Scientist: A phenylalanine sits in one loop of our target, a GNAT family acetyltransferase. The target sequence is: MTTTRGEDGNRDKSKGSGRGDGYAIDTDPGRLDVGLVHHWLSTDAFWALGRSRATVERSIGGSLNFGVYGPDGGQVAYARVVTDRATFAWLCDVYVAPAHRGRGLGARLATAVRDHLAPYELKRTMLATVDAHELYAKVGFVPVPDPELLMILSSER

The starting nanobody, numbered sequentially like the target, is: QVQLQESGGGLVQAGGSLRLSCAASGSFKYIIFTGWYRQAPGKEREFVATIDYEGKTVYADSVKGRFTISRDNAKNTVYLQMNSLKPEDTAVYYCAVIARYGKRKYNAKRYWGQGTQVTVSS

Colleague: Every structure and binding effect here is computed, not measured. The starting design has no reliably predicted placement on the target.

Scientist: Then binder T50, in CDR2, has no known partners. What would you expect T50F to do to binding?

Colleague: Probably weaken it. This mutant can't be placed reliably either, so contacts offer no explanation.

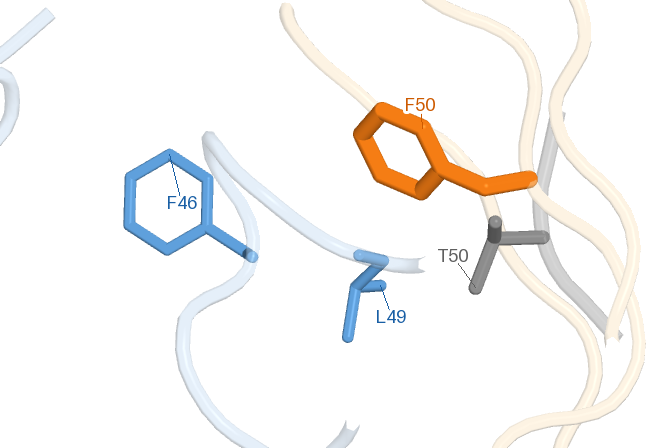
T50F with target F46 and L49, showing the old side chain in gray, the new in orange and target residues in blue. Only one of the repeated predictions is pictured each time, with dashes for its possible hydrogen bonds; the description keeps to bonds found in a majority of the models.

Scientist: Y101, in CDR3, has no known partners either. What do you anticipate from Y101L?

Colleague: A predicted improvement, making this the current lead. L101 makes no consistent contact with the target, so the effect may be indirect, perhaps through the loop's shape.

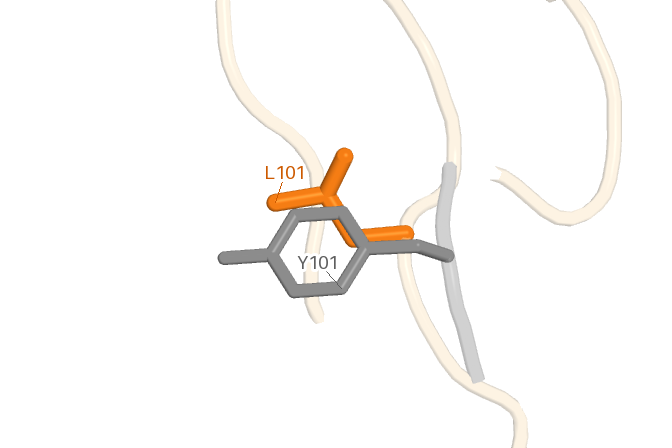
Y101L, with the old binder laid onto the new pose and no target residue close enough to draw.

Scientist: In CDR2, Y53 has no regular partner, and K56 rests against target R157. Does Y53S/K56R affect binding?

Colleague: Not appreciably, in the prediction. S53 also lacks a partner, while R56 hydrogen-bonds to target S154, perhaps just trading one contact for another. We keep neither.

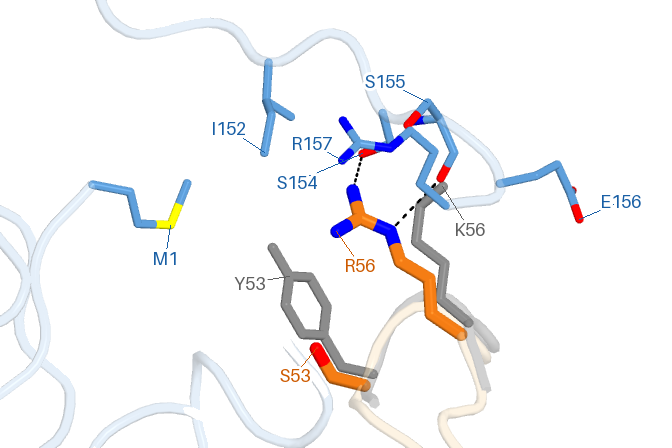
Y53S/K56R with target residues including S154 and R157.

Scientist: I32, in CDR1, grazes target V130, and R110, in CDR3, lies near target R5. Would I32Y/R110H bind differently from the current lead?

Colleague: Yes, more strongly, by prediction, and both carry forward. Y32 lies against V130, H110 meets target F46 and hydrogen-bonds to target D131, and binder A108 gains a backbone hydrogen bond with V130. Better packing and relief of repulsion between two arginines could both help, but I can't divide the credit.

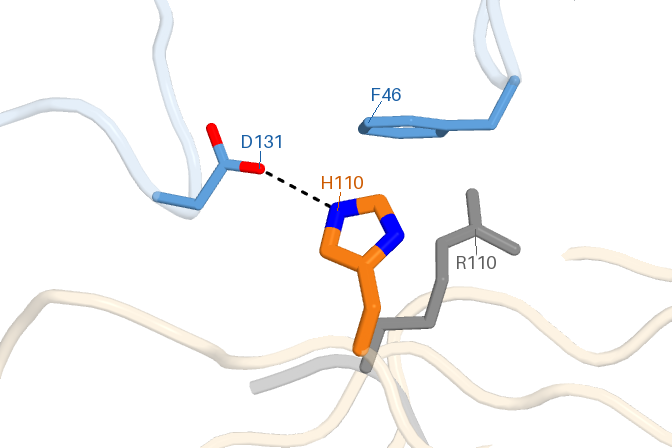
R110H with target F46 and D131.

Scientist: N107, in CDR3, brushes target V130, H133 and E134. What should N107G do?

Colleague: Probably strengthen binding, so it joins the current lead. G107 still brushes V130 and H133. The asparagine may suit this spot poorly, though such light contacts explain little.

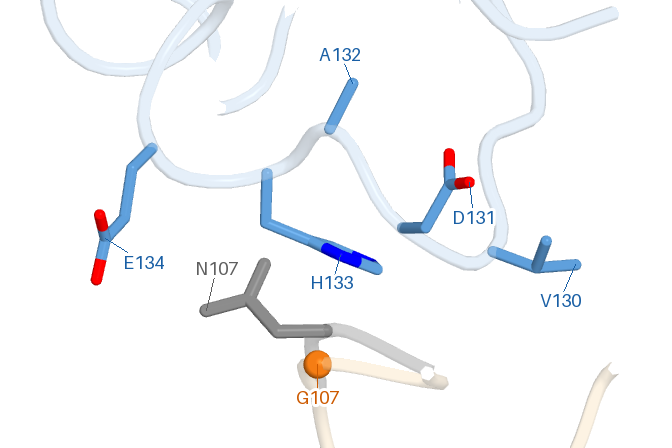
N107G with target residues V130 through E134.

Scientist: Y53 now skims target I152, and Y106, in CDR3, sits against target H133 and P143. What do you anticipate from Y53W/Y106S?

Colleague: Essentially no predicted change, so neither stays. W53 reaches target M1, while S106 loses the tyrosine's contacts. Either those are dispensable or the tryptophan compensates.

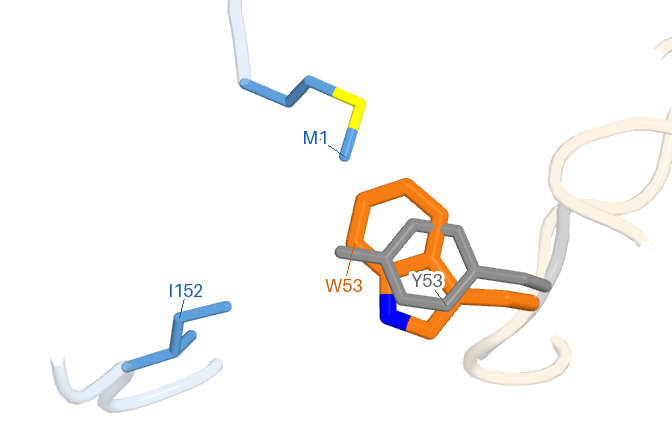
Y53W with target M1 and I152.

Scientist: Y32 and A108 both press against target V130, and A108 also bonds to its backbone. Tell me whether Y32L/A108G affects binding.

Colleague: It seems to: predicted binding weakens sharply. G108 keeps the backbone bond but not the packing, L32 only grazes V130, and binder F33 loses target L49. The valine probably needs nonpolar surface around it, though neither replacement is isolated.

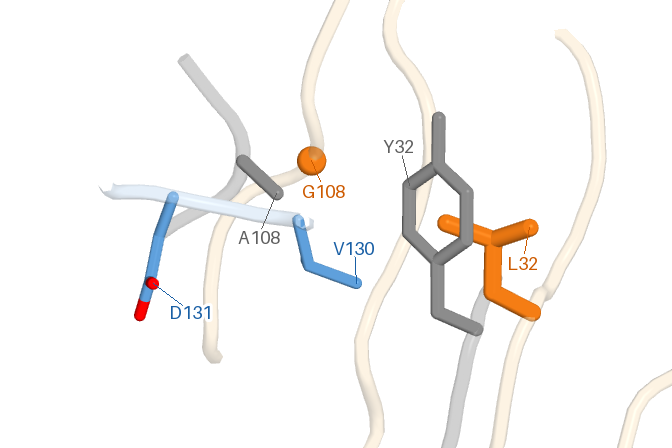
Y32L/A108G with target V130 and D131.

Scientist: With Y32 against target V130 and H110 hydrogen-bonded to target D131, would Y32N/H110F bind any differently?

Colleague: Yes, far more weakly in the model, with no dependable placement. Asparagine offers less nonpolar surface, and phenylalanine's ring can't replace that hydrogen bond. Either could be responsible.

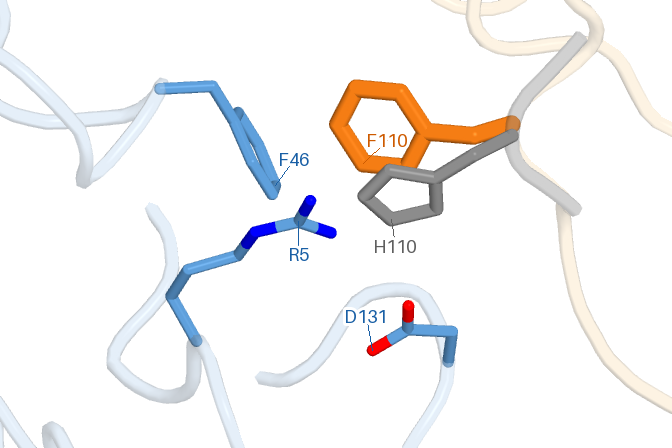
H110F with target R5, F46 and D131.

Scientist: F33, in CDR1, nestles against target F46 and L49, and Y106 against target H133 and P143. What would you expect of F33S/Y106W?

Colleague: Probably much weaker binding, and the pose becomes uncertain. Serine may leave a hydrophobic patch uncovered, or tryptophan may be too bulky.

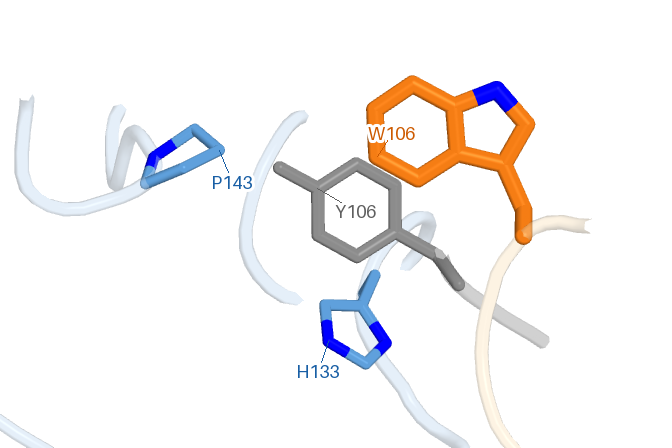
Y106W with target H133 and P143.

Scientist: What if F33E alone replaces that ring beside target F46 and L49?

Colleague: A large predicted decline. E33 still meets F46 but not L49, and binder Y106 loses target P143. A carboxylate likely pays to shed water beside these greasy side chains.

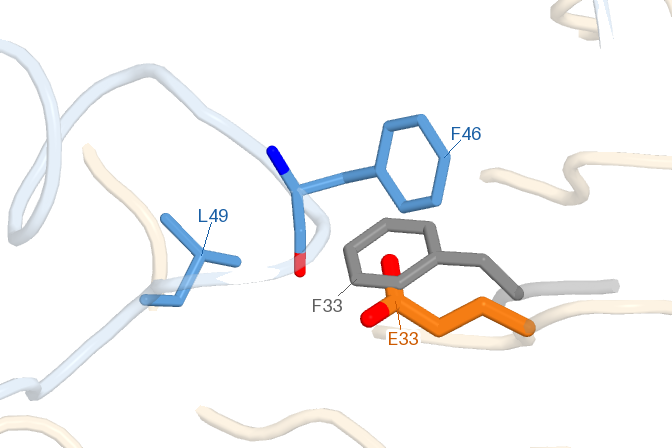
F33E with target F46 and L49.

Scientist: Does F33T, at the same contact with target F46 and L49, affect binding?

Colleague: It seems to: modelled binding falls steeply, and the nanobody has no clear placement. Threonine is uncharged, so losing the large ring appears costly in itself.

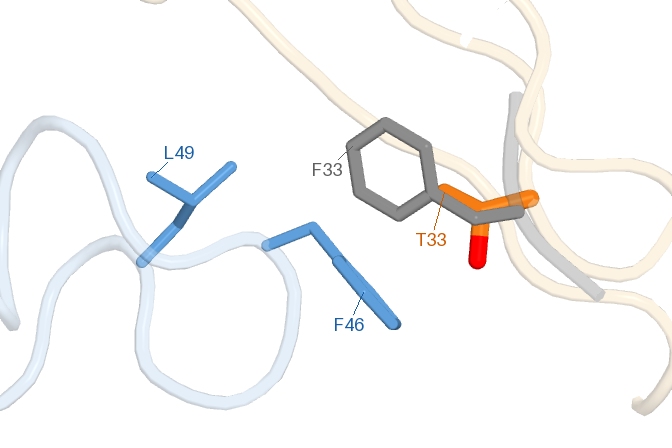
F33T laid onto the earlier design's pose, with target F46 and L49.

Scientist: Besides F33 on that pair, there is V58, in CDR2, lightly touching target L49 and G50. Would F33Y/V58A differ from the current lead?

Colleague: No, predicted binding is about level, and we keep neither. Y33 lies against target F46 and W47 instead of F46 and L49, A58 retains the light contacts, and Y106 loses target P143. An aromatic ring at 33 may be what matters.

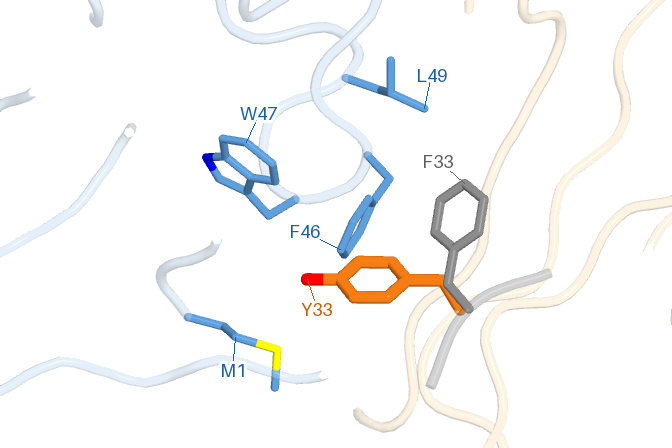
F33Y with target M1, F46, W47 and L49.

Scientist: E54, in CDR2, hydrogen-bonds to target S154, as H110 does to target D131. What should E54Y/H110R do?

Colleague: Probably weaken binding. Y54 rests on target I152, and R110 only skims target F46. Both hydrogen bonds disappear, and either loss could account for it.

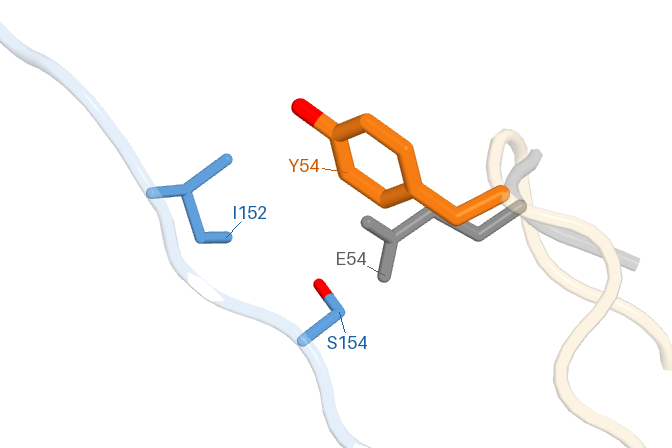
E54Y with target I152 and S154.

Scientist: G107 brushes target V130 and H133. What do you anticipate from G107P?

Colleague: Essentially no computed change, so glycine stays. P107 adds only a faint touch on target D131. Since rigid proline does as well, flexibility is unlikely to explain glycine's advantage over asparagine.

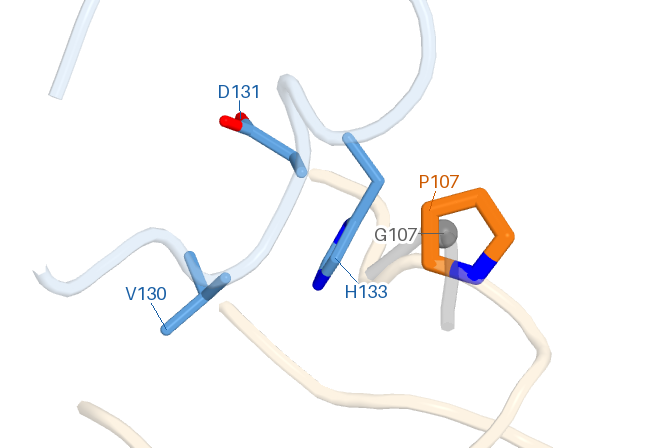
G107P with target V130, D131 and H133.

Scientist: In CDR2, K56 now grazes target S155 and E156, and T57 has no lasting partner. Tell me whether K56R/T57I affects binding.

Colleague: It seems to: predicted binding improves, and this mutant becomes the current lead. R56 just grazes S155 and I57 has no lasting partner, so the contacts don't explain it. The earlier mutant with K56R came out level, but its background differed, so I can't credit T57I alone.

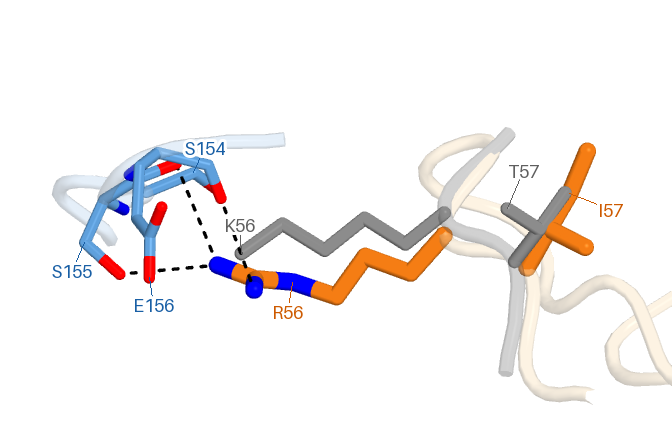
K56R/T57I with target S154, S155 and E156.

Scientist: D52, also in CDR2, makes no consistent target contact. Would D52R bind differently?

Colleague: Yes, more weakly, by prediction. R52 hydrogen-bonds to the backbone of target W47, but E54 loses its bond to target S154 and H110 its packing against target F46. The long side chain may unsettle more than it adds.

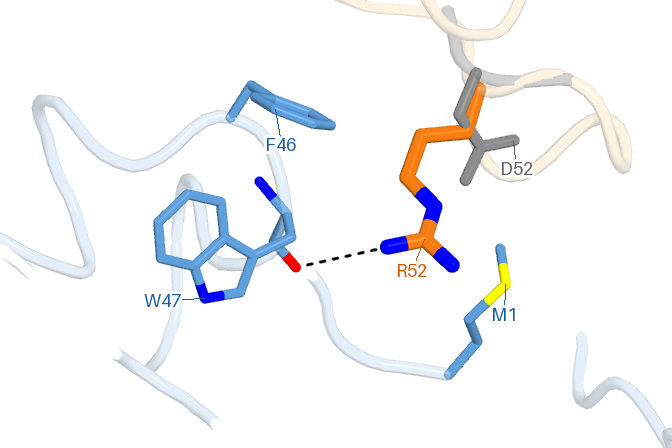
D52R with target M1, F46 and W47.

Scientist: H110 lies against target F46 and D131, hydrogen-bonding to the latter. What would you expect of H110Q?

Colleague: Probably weaker binding. Q110 bonds to target R5 instead. Histidine seems to suit this spot by combining a flat ring for F46 with a hydrogen-bonding nitrogen for D131.

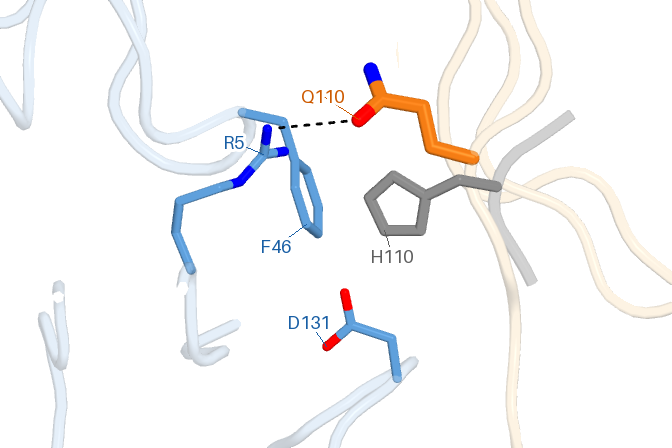
H110Q with target R5, F46 and D131.

Scientist: F33 sits against target F46 and L49, while R100, in CDR3, has no regular partner. What do you anticipate from F33Q/R100F?

Colleague: A predicted decline. Q33 hydrogen-bonds to the backbone of F46, and F100 settles against target V130. These apparently don't repay the lost ring at 33, though their effects aren't separated.

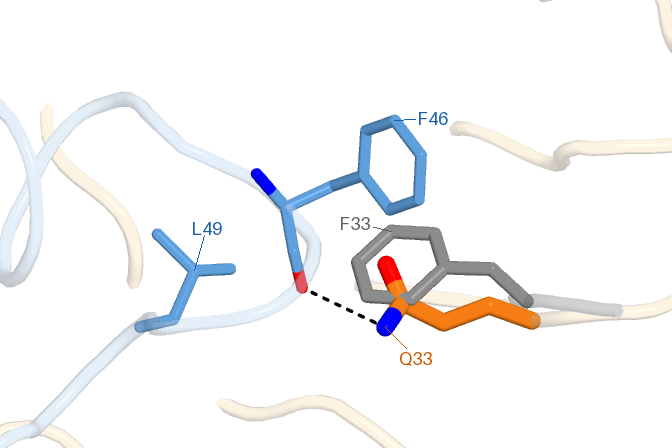
F33Q with target F46 and L49.

Scientist: Which design comes out best overall?

Colleague: The one carrying I32Y/K56R/T57I/Y101L/N107G/R110H. It is predicted to bind far better than the start, with moderate confidence in its interface. Its sequence is: QVQLQESGGGLVQAGGSLRLSCAASGSFKYIYFTGWYRQAPGKEREFVATIDYEGRIVYADSVKGRFTISRDNAKNTVYLQMNSLKPEDTAVYYCAVIARLGKRKYGAKHYWGQGTQVTVSS

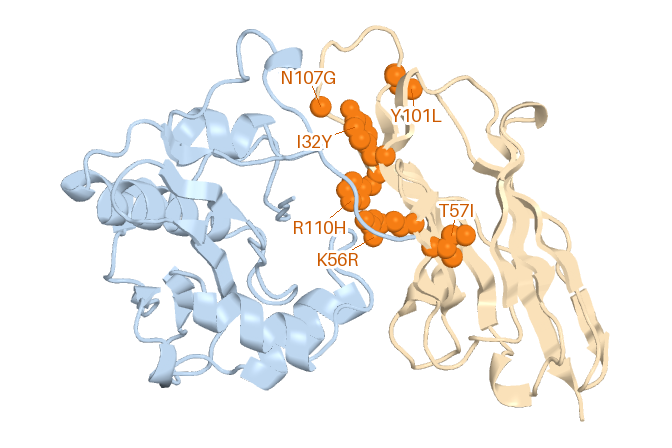
The final complex, with the target pale blue, the binder pale orange and side chains that differ from the start as orange spheres.

Scientist: So what does this target want from a binder?

Colleague: The predictions favor covering target F46 and L49, with an aromatic ring at binder position 33. Binder I98 also meets F46, T50 meets L49, and framework F47 meets target L49 and T43. At target V130, they favor Y32 and A108 for packing, along with the backbone bond from 108. At 110 they favor histidine, which serves both target F46 and D131. Binder E54 adds a hydrogen bond to target S154, while Y106, against target H133 and P143, may be less essential. Glycine or proline suits 107, and L101 and the R56/I57 pair are favored for reasons the contacts don't reveal.

They argue against small or polar nonaromatic side chains at 33, trimming 32 and 108 together, giving up histidine at 110, and arginine at 52. A new hydrogen bond is a poor bargain in these models when it costs the packing around target F46.